Fitting an antibody to a HEAT repeat surface

A tryptophan sits on a helix of a HEAT repeat domain-containing protein from Micromonosporaceae, amid a patch of aromatic and acidic side chains. This patch was the target for an antibody Fv, which was varied by one or two substitutions at a time.

Target sequence: MLRNAQGDYARSLKLMRDKDPQLSEDGFHLLTLIAADHIDELIQEYRRDGPHRYWLLELIAGAGSPRAFDVLAEALDHEEESYRSRAEGGLRALDTKEARRLLFERGRRTR

Starting Fv: VH: QVQLQQSGAELVKPGASVKLSCKASGYNLVLYYIYWVKQRPGQGLEWIGEIHDGLRIRNFNEKFKSKATLTVDKSSSTAYMQLSSLTSEDSAVYYCTRGMALSYWGQGTLVTVSA VL: DIQMTQSPASLSVSVGETVTITCRASENIDDMLAWYQQKQGKSPQLLVYAVNNLKDGVPSRFSGSGSGTQYSLKINSLQSEDFGSYYCQHYEFPSTTFGGGTKLEIK

Folding the sequences together gives this model.
Amino acid sequence: MLRNAQGDYARSLKLMRDKDPQLSEDGFHLLTLIAADHIDELIQEYRRDGPHRYWLLELIAGAGSPRAFDVLAEALDHEEESYRSRAEGGLRALDTKEARRLLFERGRRTR
Amino acid sequence: QVQLQQSGAELVKPGASVKLSCKASGYNLVLYYIYWVKQRPGQGLEWIGEIHDGLRIRNFNEKFKSKATLTVDKSSSTAYMQLSSLTSEDSAVYYCTRGMALSYWGQGTLVTVSA
Amino acid sequence: DIQMTQSPASLSVSVGETVTITCRASENIDDMLAWYQQKQGKSPQLLVYAVNNLKDGVPSRFSGSGSGTQYSLKINSLQSEDFGSYYCQHYEFPSTTFGGGTKLEIK
């Protein structure tokens, strides 16, 4: 079963960008359903540093894609604790050798 | 149709804890953020934190990070906030709300901390 | 954390007058600003979202304006039901901040 992932993504992102905050939240929820299929687009949007950047990080962290490693690793040094916490959660969920090593080394540094 | 029904007033002693409830109806609580807001008598609104149960997200105003604990009971469609180590500064009305621009408000729960 | 400075703290005005309440953010909040009305003994209610979008059912005598760090709520031809407290709010995730409030009283 294949979906028109590009149409679903573009529509959902436009909805998340809506000025009506209730429509914006609906767009966020729709994106959670397809985040893994659109990980590269989400990372690109995150790096544009526009509105809803925290939600974009949440979508990236929740996608479970190893392609997110670099962005999640960068977010471990974010000035906002919420970004750092979400990045850590995303790396733990990936559970790759690289992610486990990074988290172990960070735990040693912060002692 | 969306409704948030909060638990009744609490009279508690300093040093104790209290657990406030917010029962959601008309939508699936798991899919949306629930926010908690404090208002001391005659004072303004102060954001405490938020919870999104489905995504396992909890974010707090730094002032309340060690004071408040947020949970959800999916089976009863109820969000909870526990306030610990209560002092007179915690005497306030506490609201739960839903939505990014807070469109749906509970009726509030009065907490009075009295020696 | 973004600070929201709201003024004035209180106003004493008559029915029919025009009122302006202002809110200043400590940094650009990208038009993610809402206004609330709270009548005594009741929960706050959303009036305006995204600076100038009235929530359904809000009278057209209310209007919002501003951009960047400076925002205003204007009430034209004030009615008796408009007395109460008003709050601005910044709502960009992961944090939100309310202004200190404006109490609007009958003169």

All structures and changes in binding described here were computed, and none was confirmed by measurement. HC and LC mark the binder's heavy and light chain residues, and residues without a prefix, such as that tryptophan, W55, belong to the target. Numbering runs sequentially along each chain rather than following an antibody scheme. Each variant was built on, and compared with, the best design so far, called the incumbent.

The first variant was HC Y32E/LC E92D. HC Y32 lay against E25 and hydrogen-bonded to D26, while LC E92 had no lasting contact. The variant was predicted to bind much more weakly, and no reliable bound arrangement emerged. Replacing a ring with a carboxylate beside two acidic residues plausibly caused repulsion, although the two substitutions were not separated.

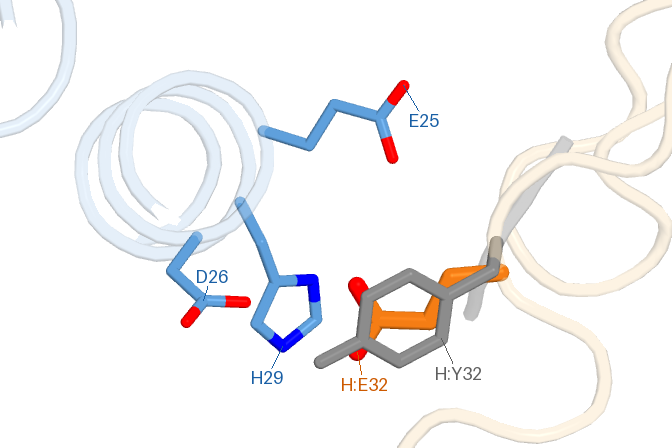
HC Y32E near target E25, D26 and H29, with the old side chain in gray, the new one in orange and target residues in blue. Only one of the repeated predictions is pictured each time, with dashes for its possible hydrogen bonds; some don't hold up in repeat predictions, and the text doesn't count them.

HC Y33F/LC E92V altered the same light chain position and a tyrosine that both touched and hydrogen-bonded to W55, with its backbone bonded to E25. Predicted binding was essentially unchanged, and the incumbent stayed. HC F33 kept the backbone bond and leaned on E25 and F28, which may have offset the loss of W55.

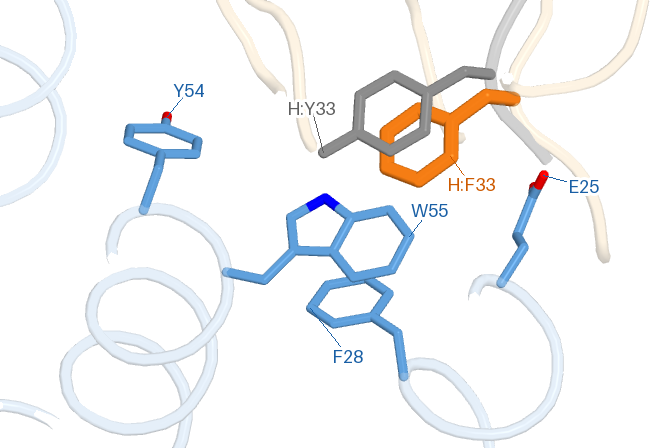
HC Y33F with target E25, F28, Y54 and W55.

LC Y49F removed the hydroxyl from a framework tyrosine resting on K19, D20 and P21. It was predicted to be neutral and was not kept. Phenylalanine touched the same residues, suggesting that the ring did the work.

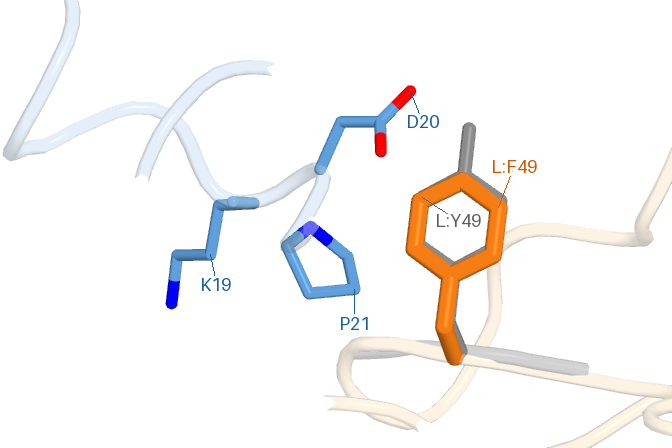
LC Y49F beside target K19, D20 and P21.

HC R56S shortened a CDR-H2 arginine that only grazed R86. Affinity was expected to stay about the same, so the arginine remained. Serine made no persistent contact, and the position seemed to contribute little.

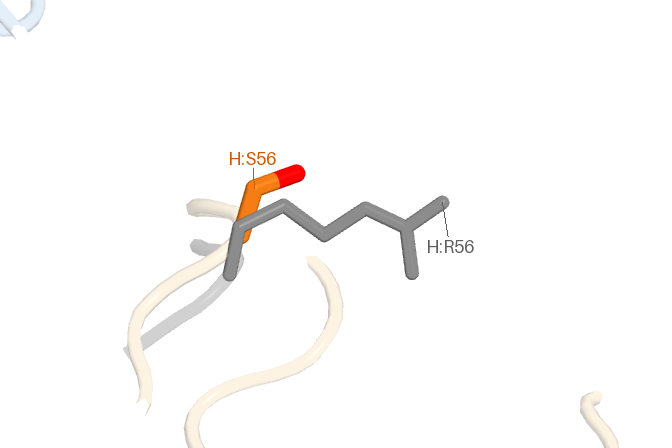
HC R56S, with no target residue near enough to be drawn.

HC Y33I put a branched aliphatic side chain in place of the tyrosine that engaged W55 and E25. Predicted binding was reduced, and the complex could not be modelled with confidence. Since phenylalanine had been tolerated, a flat ring probably mattered more here than the hydroxyl.

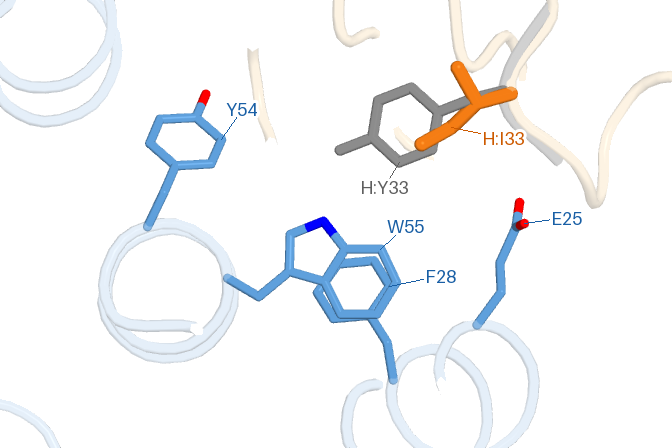
HC Y33I with target E25, F28, Y54 and W55.

HC L31F/M100W enlarged a leucine that brushed H29 and a CDR-H3 methionine that lay against H52 and W55. This variant was predicted to bind more tightly and became the incumbent. HC F31 settled on H29, while HC W100 kept the methionine's partners and also reached M16, S24, E25 and F28. Nearby, HC Y33 gained a hydrogen bond to E58, and HC Y104 gained one to Q22. The broad indole appeared to fill space between target helices, though either substitution could have contributed.

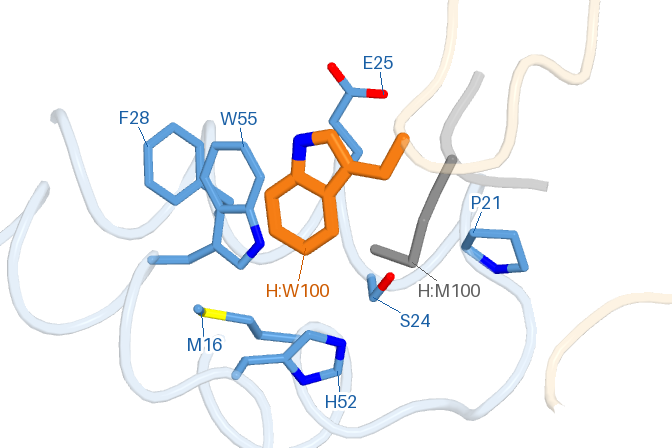
HC M100W among target M16, S24, E25, F28, H52 and W55.

HC W100Y exchanged that indole, with its contacts from M16 to W55, for a phenol. The substitution was predicted to be deleterious. Tyrosine touched P21, H52 and W55 and hydrogen-bonded to E25 and H52, but no longer reached M16, S24 or F28. Polar bonds apparently could not replace the larger ring's packing.

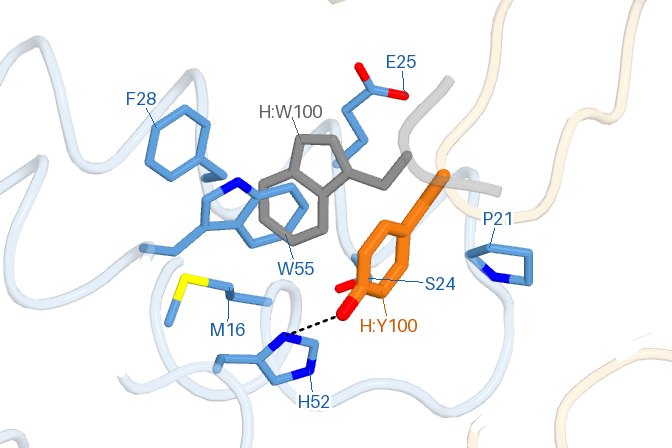
HC W100Y among target P21, E25, F28, H52 and W55.

HC Y32Q/LC E27I replaced the tyrosine contacting E25, D26 and H29, along with a glutamate close to the similarly charged E79 and E80. The pair was expected to reduce affinity. HC Q32 only skimmed E25, LC I27 hardly met E80, and HC W100 lost H52. Losing the tyrosine's contacts likely outweighed any relief from repulsion.

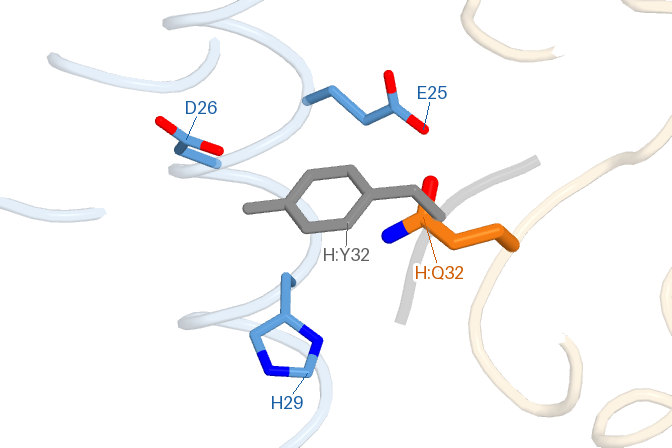
HC Y32Q near target E25, D26 and H29.

HC W100F/LC Y91N shrank both the tryptophan spanning F28, H52 and W55 and a tyrosine lightly touching K19, P21 and W55. Predicted binding was sharply reduced. With no trustworthy model of the complex, contacts could not explain the result, although trimming two aromatics near W55 may have left a gap.

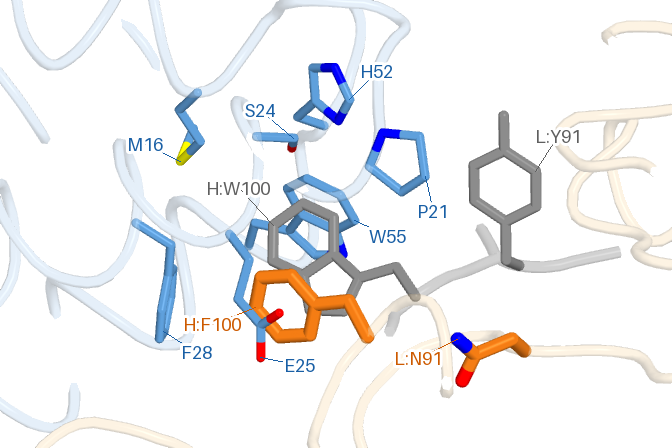
HC W100F/LC Y91N with target P21, E25, F28, H52 and W55.

HC I57V/LC E27Y changed an isoleucine resting on E58 and the glutamate near E79 and E80. The combination was predicted to be beneficial, and both substitutions were carried forward. LC Y27 lay against E79 and hydrogen-bonded to it, whereas HC V57 only grazed E58 and R86. Turning a repulsive charge into a hydrogen bond donor was the likelier explanation, but neither change was tested alone.

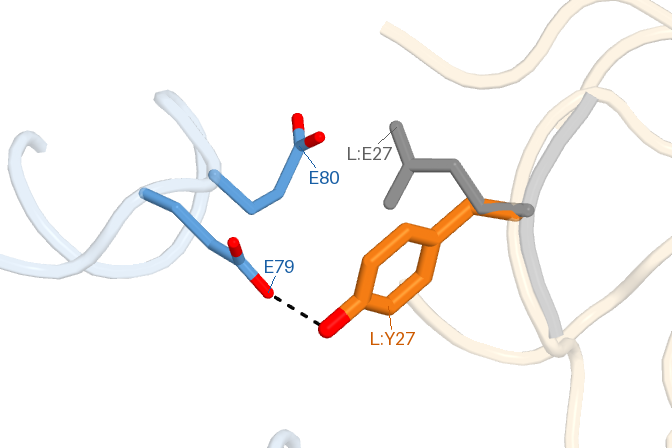
LC E27Y beside target E79 and E80.

HC Y33A/LC A50N removed the side chain that touched W55 and bonded to E58, and enlarged an alanine at the edge of K19. The variant was predicted to bind more weakly. LC N50 made fuller contact with K19, but HC A33 merely brushed E25, and HC W100 lost a backbone bond to E25. This again fitted a need for a ring at HC 33.

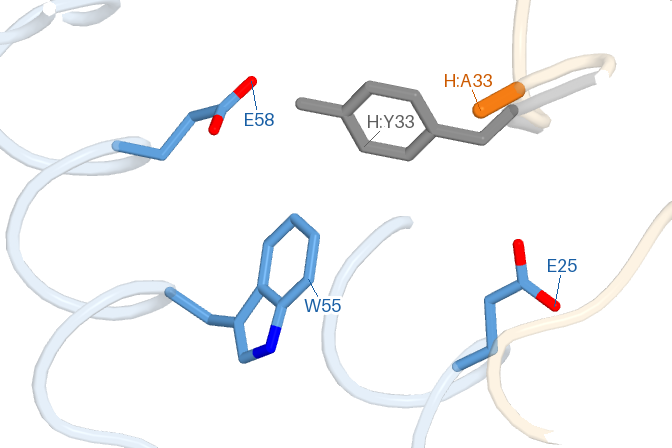
HC Y33A with target E25, W55 and E58.

HC Y32G/LC P94I replaced the tyrosine on E25 and D26 and a proline lying against Y54 and W55. It was predicted to be strongly deleterious. Glycine scarcely reached E25, and isoleucine held Y54 but not W55. Besides shedding contacts, both changes may have loosened their loops.

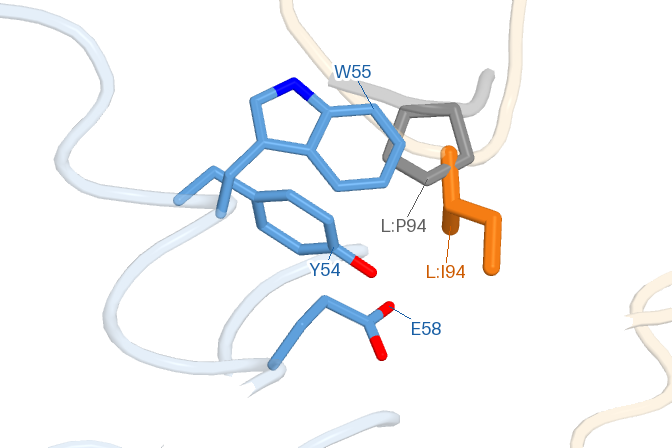
LC P94I with target Y54, W55 and E58.

HC Y32L/Y35F changed the same partner of E25 and D26, plus a tyrosine in marginal contact with W55. The pair was expected to reduce affinity greatly. Neither new side chain stayed on the target, and CDR-H3 packing against Q22 was lost. Hydrophobic bulk seemed a poor stand-in for HC Y32, though the second change may have shared the blame.

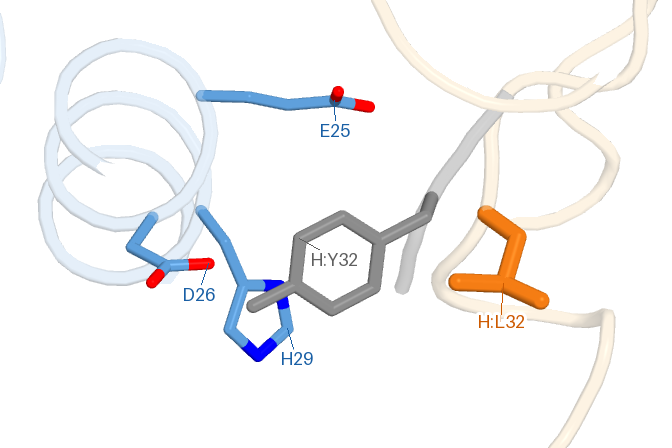
HC Y32L near target E25, D26 and H29.

LC Y49R placed a positive charge where the framework ring covered K19, D20 and P21. Predicted binding was reduced. Arginine formed a salt bridge with D20 but gave up K19, and elsewhere LC Y27 lost its hold on E79. The salt bridge was perhaps worth less than the fit provided by tyrosine or phenylalanine.

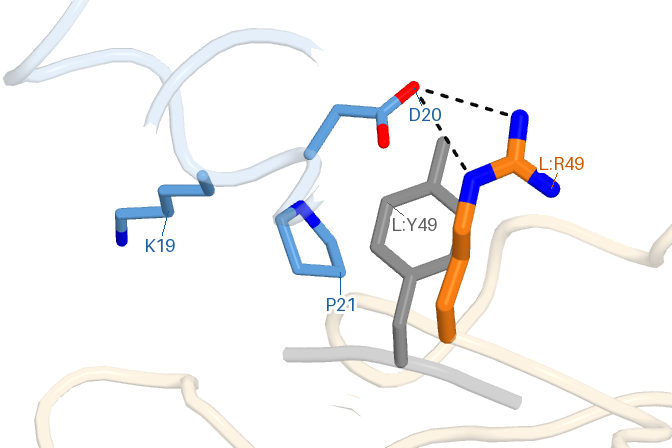
LC Y49R beside target K19, D20 and P21.

LC D30Y replaced a CDR-L1 aspartate that formed a salt bridge with R53. It was expected to enhance affinity and gave a new incumbent. The tyrosine hydrogen-bonded to D49 and lay across D49 and G50, while LC Y27 gained contact with E80 and LC M32 with P51. Glycine leaves a loop's backbone accessible, and a ring covering that surface apparently outweighed the lost charge pair.

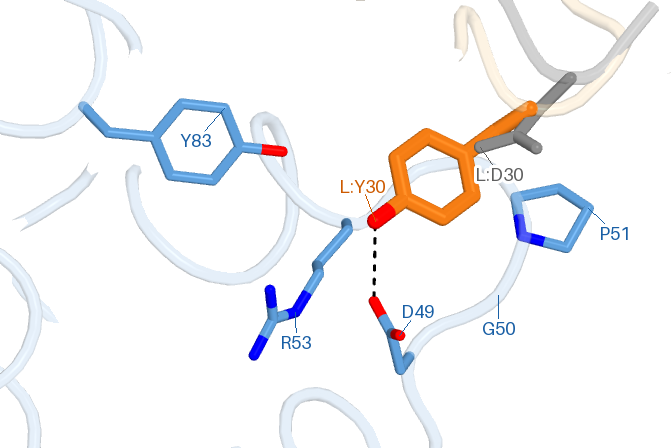
LC D30Y with target D49, G50, P51 and R53.

HC W100F/LC M32S trimmed the tryptophan contacting S24, E25, F28, H52 and W55, and the methionine on P51 and H52. The variant was predicted to bind more weakly. Phenylalanine kept much of the packing but lost H52 and the backbone bond to E25, and serine had no stable partner. Both changes withdrew from H52, a plausible shared cause.

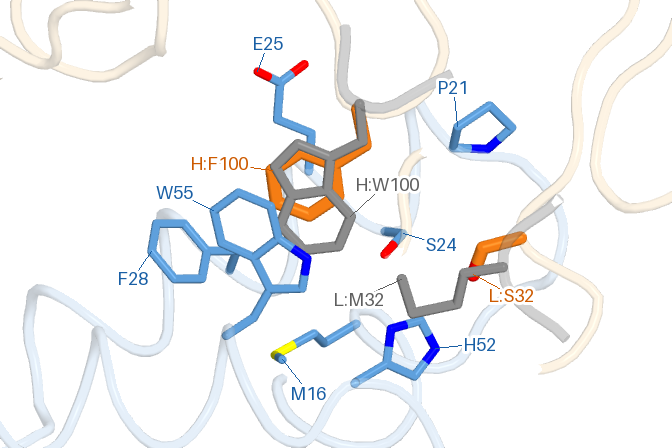
HC W100F/LC M32S with target S24, E25, F28, H52 and W55.

The best design overall carried HC L31F/I57V/M100W and LC E27Y/D30Y. It was predicted to bind much more tightly than the starting Fv, with moderate confidence in the modelled interface.

Final Fv: VH: QVQLQQSGAELVKPGASVKLSCKASGYNLVFYYIYWVKQRPGQGLEWIGEIHDGLRVRNFNEKFKSKATLTVDKSSSTAYMQLSSLTSEDSAVYYCTRGWALSYWGQGTLVTVSA VL: DIQMTQSPASLSVSVGETVTITCRASYNIYDMLAWYQQKQGKSPQLLVYAVNNLKDGVPSRFSGSGSGTQYSLKINSLQSEDFGSYYCQHYEFPSTTFGGGTKLEIK

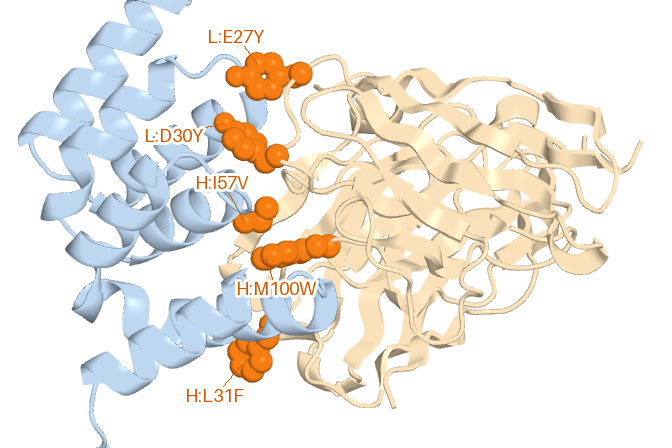
The final complex, with the target in pale blue, the binder in pale orange and side chains that differ from the start as orange spheres.

Against this target, the predictions favored aromatic side chains, especially those able to donate hydrogen bonds to acidic residues. The heavy chain carried the center of the interface, with tryptophan at HC 100 spanning E25, F28, H52 and W55, a ring at HC 33, and tyrosine at HC 32 on E25 and D26. Every variant lacking HC Y32 fared worse, although each included a second substitution. Phenylalanine at HC 31 added contact with H29, but its own contribution was not isolated.

On the light chain, the predictions favored tyrosine at LC 30, probably tyrosine at LC 27, and a ring at LC 49, with less direct support for keeping LC M32, LC Y91 and LC P94. They argued against shrinking the central aromatics, placing carboxylates beside E25 and D26 or E79 and E80, and giving up a well-seated ring for a salt bridge.